User: What are the two sequences, and how does the starting design sit?

Expert: The target is a DUF6883 domain-containing protein from Bacillota: MGGRGSASGKKAHLPNYKNAVIDTHGKFKNYLLNPTKSAGKADFFNSIGYNMRNYKTFERDIRSGLKNNPAIVYKTNKYGHTAYSVDMELGINKKKNVITGWQIDNGEKKPRFITAYPKKKGGK

The starting design is a 67-residue minibinder: STKAAFAKLKAALKAALKLAKSGKTKEANKKFDKEEDVYQDLQSKGAPVSEEVQELFMMMLQFLKKQ

Predicted structure:
């Protein structure tokens, strides 16, 4: 008898996570970590130690999070794209729970980074 | 224009998220499915993808489609 109640995709890692694609300039430097372009999103990530100067550390920590945390898979849409989220703790000196979003496009093998946001940003 | 289409889509997704948060899940799902078709059509035409729209789609998926 295999593992109990954990054999579904809810316990699996993001498929092909070792080859995940991240547009770090577009997604990090020019949006999530950019205080003038992120519609306020950079304030949160700055508060946990990430900024435009250490975006490579942000990338490293997100990739470590993919290795260490399971993915939630969403229903493949009628266009053949499958979205995933991976909850992970991120932060340099203070850790916060962050939801990272990914997608494997129809016909592709590598997940691509979509976005990241705090799990309880609006809830304090 | 493409800019106007993304602004309209962003507003529609924010409205759908508000419906979901107020417990009107069936109505929110119906609206989300419609806006997903609009989004995919824009992407298929090579339109530049709005980062905020992508985030709203992920938030909606988490709220509505979580198993």
């Amino acid at each position: 008898m295999g593992g109990r109640g954990s054999a579904s995709g809810k316990k699996a890692h993001l498929p092909n996570y070792k080859n995940a694609v991240i547009d770090t300039h577009g997604k990090f430097k020019n949006y999530l970590l950019n205080p003038t372009k992120s519609a306020g999103k950079a304030d949160f990530f700055n508060s946990i130690g990430y900024n435009m100067r250490n975006y490579k550390t942000f990338e490293r920590d997100i990739r470590s999070g993919l290795k260490n945390n399971p993915a939630i898979v969403y229903k493949t849409n009628k266009y053949g794209h499958t979205a995933y989220s991976v909850d992970m703790e991120l932060g340099i000196n203070k850790k916060k729970n962050v939801i990272t979003g990914w997608q494997i496009d129809n016909g592709e093998k590598k997940p691509r980074f979509i976005t990241a946001y705090p799990k309880k940003k609006g809830g304090k | 224009s493409t800019k106007a289409a993304f602004a309209k889509l962003k507003a529609a997704l924010k409205a759908a998220l508000k419906l979901a948060k107020s417990g009107k899940t069936k109505e929110a799902n119906k609206k989300f499915d419609k806006e997903e078709d609009v989004y995919q059509d824009l992407q298929s035409k090579g339109a530049p993808v709005s980062e905020e729209v992508q985030e709203l789609f992920m938030m909606m998926l988490q709220f509505l489609k979580k198993q």

The binder's helix 3 lies across the target's strands, with M58 against target G101, I114 and T115, and E51 and E55 forming salt bridges to target K27 and K41. Helix 2 meets the target's N77–Y79 loop. All structures and binding effects here are computed, and only experiments could confirm them.

User: What do the binder mutations Q43->M and K65->A do?

Expert: The variant is predicted to be deleterious. Position 43 only grazes target R112 either way, while A65 settles against target Y74. These contacts don't explain the decline.

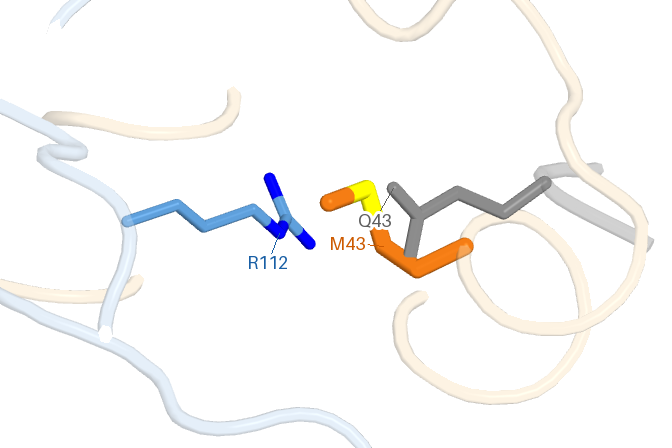
Q43->M beside target R112, with the old side chain gray, the new one orange and target residues blue. Here and below, any dashes link polar atoms that lie close in one sampled model; the text follows the consensus of the predictions, so the two can differ.

User: How about Q40->N, E55->D and M58->A?

Expert: Predicted binding is much weaker, and no reliable complex emerges. All three shorten side chains that touched the target, Q40 at Y79, E55 at K41 and M58 around I114. Lost reach is plausible, but no single mutation can be blamed.

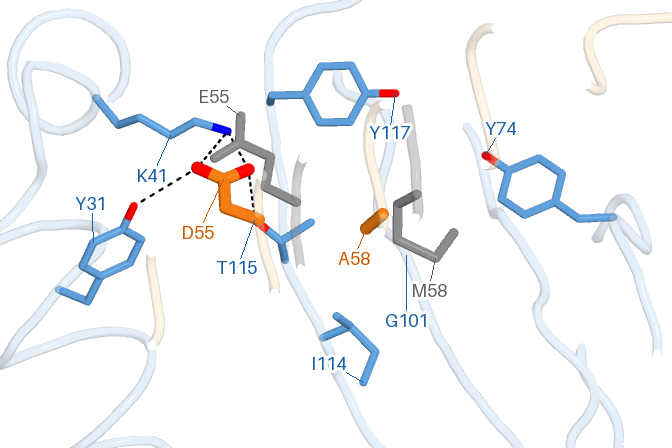
E55->D and M58->A near target K41, G101, I114 and T115.

User: And Q62->I?

Expert: It comes out ahead in the prediction and becomes the parent, the design that further mutations build on. Glutamine touched target I99 and hydrogen-bonded to Y117. Isoleucine gives up that bond but nestles among target Y74, S85, I99 and Y117, suggesting that this largely nonpolar patch prefers hydrophobic packing.

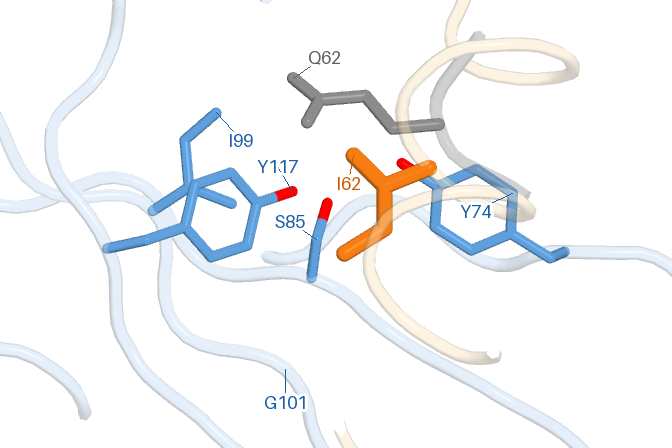
Q62->I among target Y74, S85, I99 and Y117.

User: What happens with Q40->N, Q54->F and I62->L?

Expert: The predicted effect is strongly negative, with no dependable placement. In the parent, Q40 rests on target N77 and Y79, Q54 skims target K27, and I62 fills its patch. Phenylalanine's bulk, leucine's different branching or asparagine's shorter reach could each be responsible.

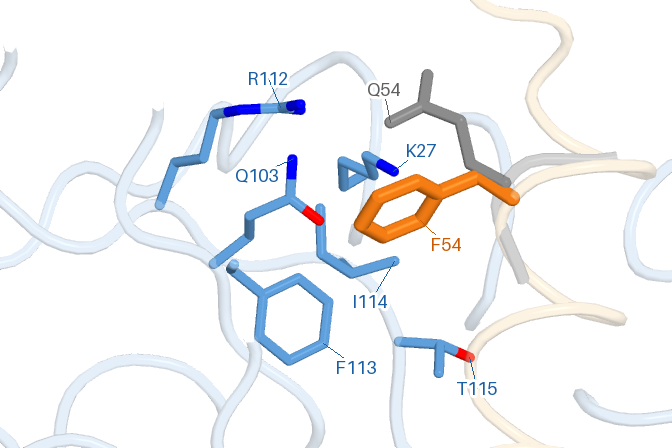
Q54->F, overlaid on the parent's pose, near target K27, R112 and I114.

User: What about E51->P with M58->E?

Expert: This variant is predicted to score far below the parent, and the binder shifts. P51 still touches target K27 and Y31 but cannot keep the salt bridge. E58 hydrogen-bonds to the backbone of target W102 while losing target A83 and T115. Burying a charge where methionine lay is probably costly.

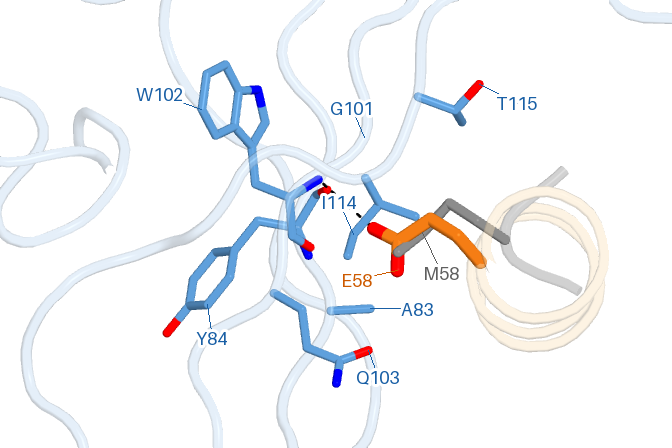
M58->E among target A83, G101, W102, I114 and T115.

User: And S44->M with M58->K?

Expert: Predicted binding is far weaker, and the model cannot place the binder with confidence. S44 had touched target Y79, and M58 had covered the strands. Every replacement of M58 so far accompanies a large drop, which suggests that methionine matters, although it never changes alone.

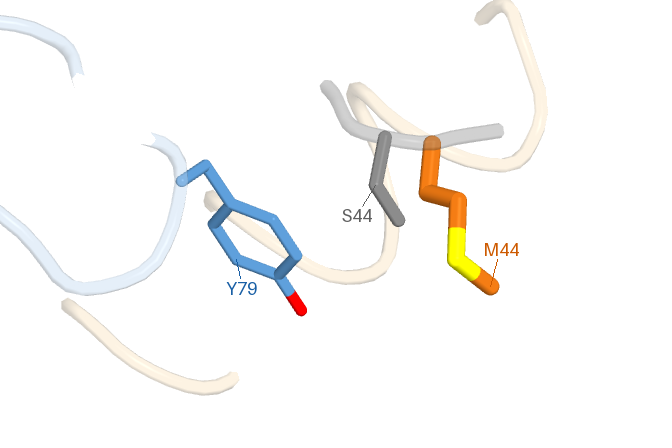
S44->M, overlaid on the parent's pose, beside target Y79.

User: What do P48->K and E55->R do?

Expert: The pair is predicted to be beneficial and is carried forward. Position 48 has no lasting target contact either way. R55 gives up glutamate's hydrogen bonds and lies along target Y31, I114 and T115, while binder D41 gains bonds to target K78 and Y79. Arginine's long side chain may suit this surface, though an indirect effect of K48 is possible.

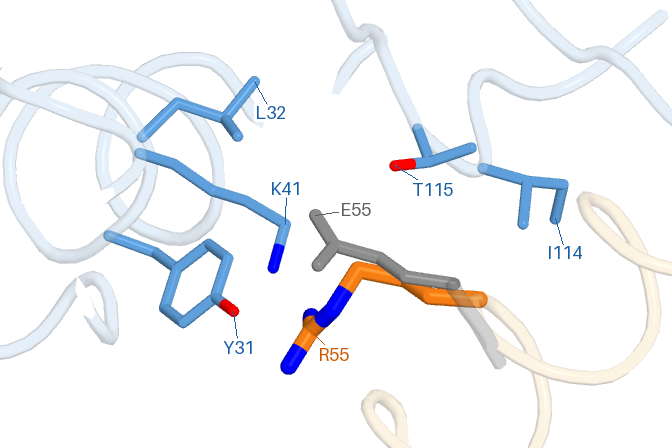
E55->R near target Y31, K41, I114 and T115.

User: How do E51->L, R55->Q and K66->E fare?

Expert: They come out far behind in the prediction. L51 gains packing against target K27 and Y31, but Q55 leaves target Y31 and I114, and E66 loses the backbone hydrogen bond to target K75. The binder moves and its D41 loses its bonds, so the cause is hard to assign.

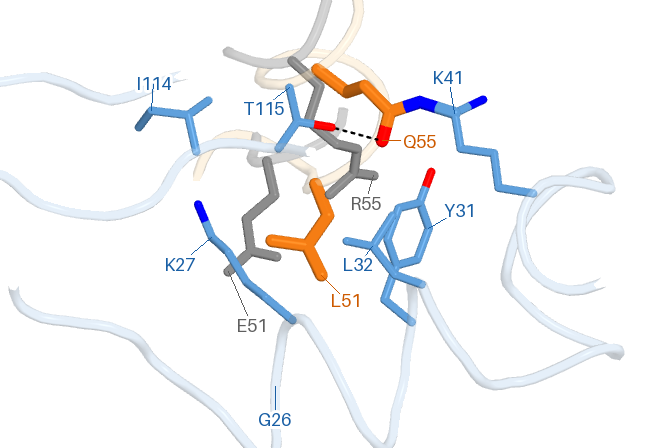
R55->Q and E51->L near target K27, Y31, K41 and T115.

User: And S44->E alone?

Expert: The predicted effect is large and negative. Both side chains rest on target Y79, and binder Q67 loses touch with target I72. So small a change in contacts leaves the drop unexplained.

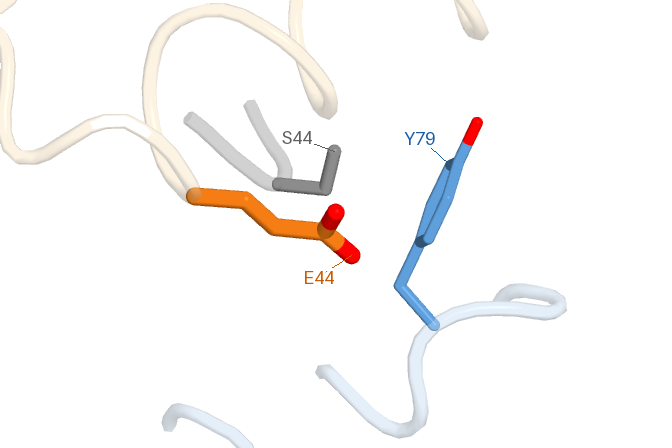
S44->E beside target Y79.

User: What about M59->E?

Expert: Predicted binding is weaker. Glutamate still touches target Y117, but binder D37 and D41 lose their salt bridges to target K78. The aromatic ring may prefer a nonpolar neighbor.

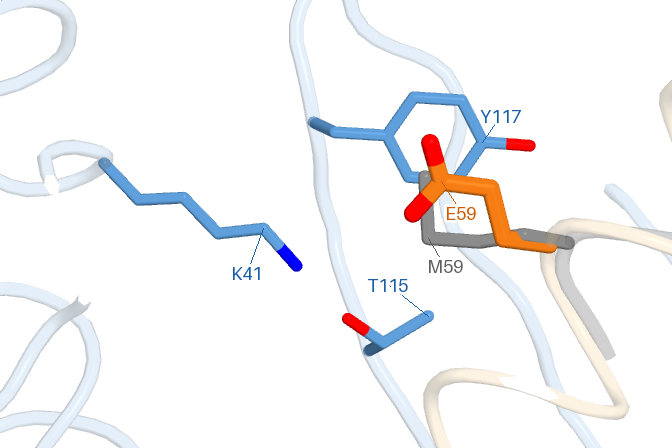
M59->E near target K41, T115 and Y117.

User: What happens with E51->P, F57->Y and L61->I?

Expert: This variant scores above the parent in the prediction and replaces it. P51 removes a negative charge near target D23 and sits against target K27 and Y31. Y57 hydrogen-bonds to target N77, using a hydroxyl that phenylalanine lacks. I61 presses on target Y74 and A83, which leucine only brushed. Any of these could help, and proline's success here points toward M58->E as the problem in their earlier pairing.

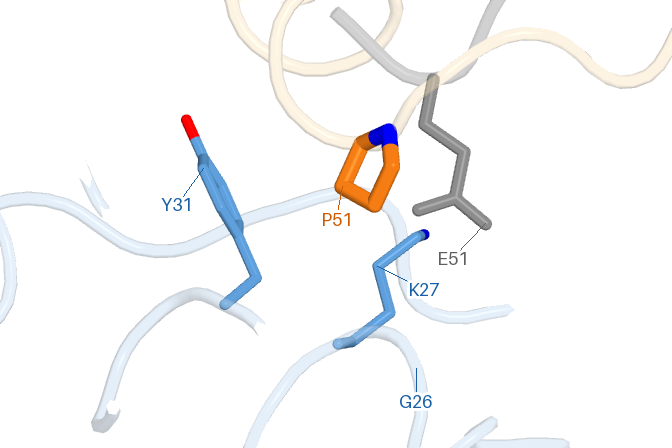
E51->P beside target G26, K27 and Y31.

User: And E52->D, R55->Y and K66->L?

Expert: Together they are predicted to be strongly deleterious. D52 gains a salt bridge to target K41, and L66 trades its backbone bond for packing on target I72 and Y74. Y55 loses the hydrogen bonds that arginine makes in this parent, to target T115 and the A116 backbone. Binder Y57 also releases target N77, and these losses may outweigh the gains.

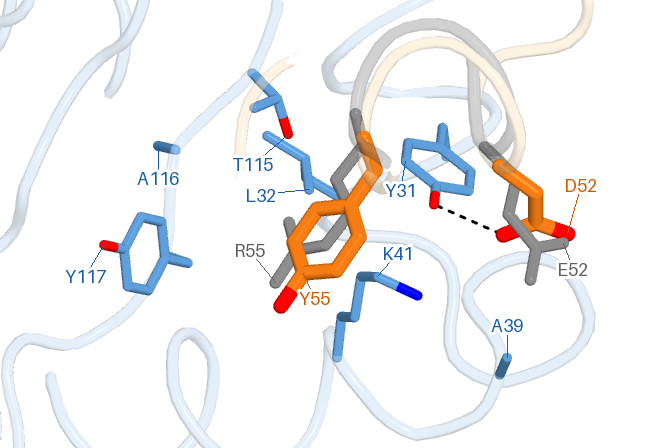
R55->Y and E52->D near target Y31, K41, T115 and A116.

User: How about Q43->V, R55->D and K66->S?

Expert: The variant comes out behind in the prediction. D55 replaces a like-charge approach to target K41 with a salt bridge, yet no longer reaches target A116. V43 loses a marginal contact, and S66 loses the backbone bond to target K75. Matching charges is apparently not enough.

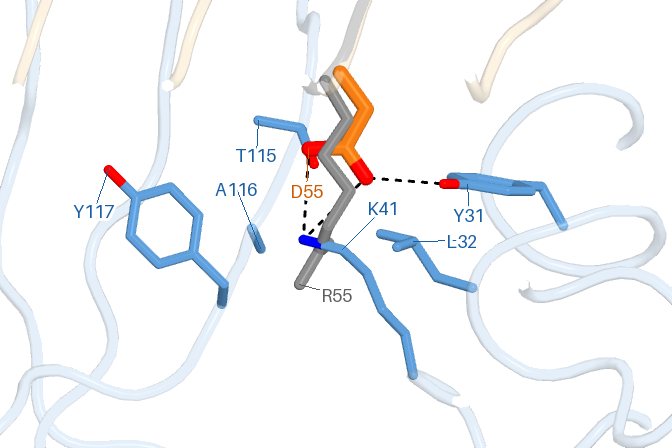
R55->D near target Y31, K41, T115 and A116.

User: And R55->D with M59->E?

Expert: Predicted binding is weaker, although both acids form salt bridges with target K41. The bond to target A116 disappears, and binder P51 and M58 lose target K27 and W102, respectively. Salt bridges to an exposed lysine may repay little, since water competes for the charges.

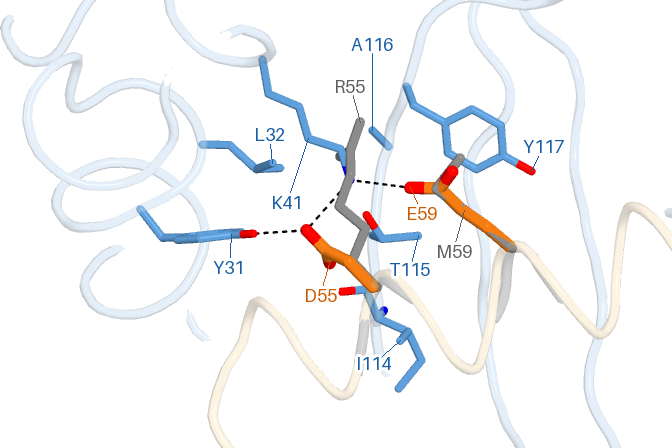
R55->D and M59->E near target Y31, K41, T115 and Y117.

User: What does S44->E do on this parent?

Expert: Here it is predicted to be neutral, and the parent stays. Serine had no consistent contact, whereas glutamate touches target Y79 and hydrogen-bonds to H81. Binder E36, D37 and Y57 lose hydrogen bonds to the target's loop, perhaps cancelling that gain. The same mutation can evidently behave differently on different parents.

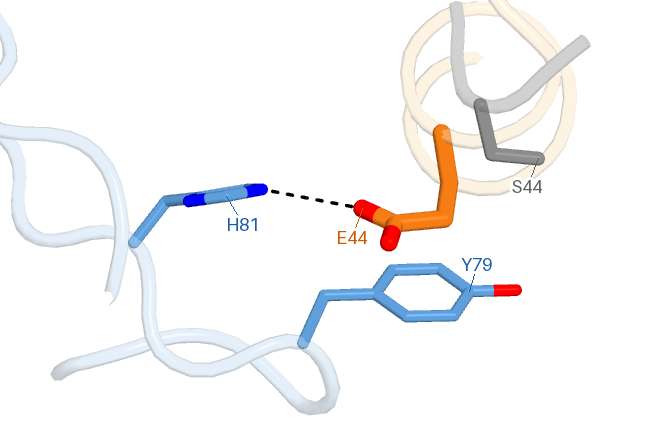
S44->E near target Y79 and H81.

User: And E36->M with S44->E?

Expert: The predicted effect is sharply negative. E44 makes the same contacts as before, but M36 cannot hydrogen-bond to target N77 and only grazes K75. Binder I61 also leaves target Y74. Since S44->E alone was neutral on this parent, E36->M is the likely cause.

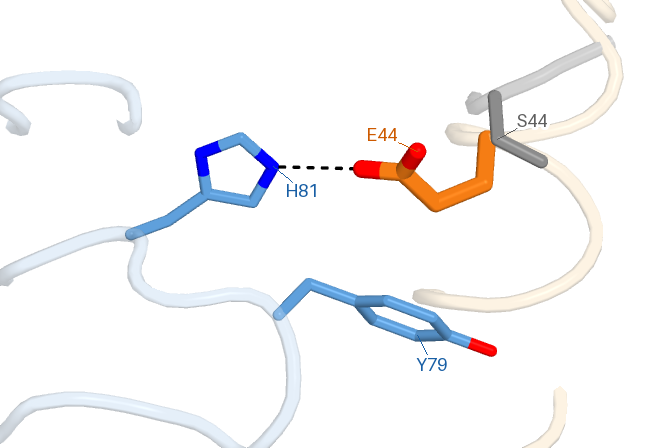
S44->E beside target Y79 and H81, in the variant with E36->M.

User: Which design is best overall?

Expert: The one carrying P48->K, E51->P, E55->R, F57->Y, L61->I and Q62->I. It is predicted to score far above the start, with a confidently modelled interface: STKAAFAKLKAALKAALKLAKSGKTKEANKKFDKEEDVYQDLQSKGAKVSPEVQRLYMMMIIFLKKQ

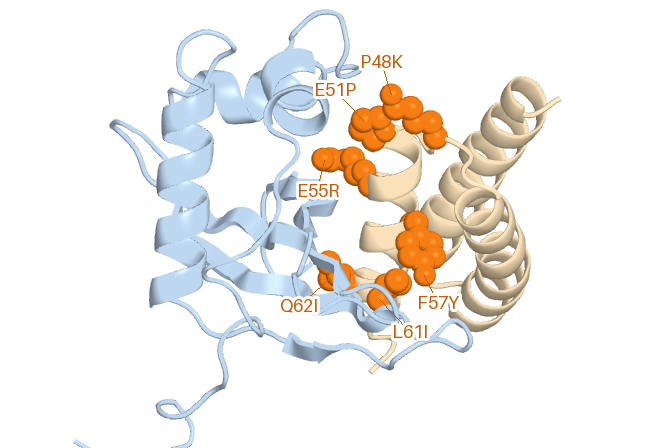
The final complex, with the target pale blue, the binder pale orange and side chains that differ from the start as orange spheres.

User: So what does this target want from a binder?

Expert: The predictions favor a nonpolar face on helix 3: M58 over target G101, I114 and T115, M59 against target Y117, and isoleucines at 61 and 62 beside target Y74. Around it, they favor compact P51 against target Y31, long R55 hydrogen-bonding to target T115 and A116, and polar partners for the target's N77–Y79 loop at binder E36, D37, Q40 and Y57. Of the retained mutations, only Q62->I is supported in isolation.

They disfavor charge at binder 58 or 59, methionine at 36, and giving up R55 for a salt bridge to target K41. Glutamate at 44 is neutral at best, and variants replacing K66 all fall behind, though always alongside changes to R55.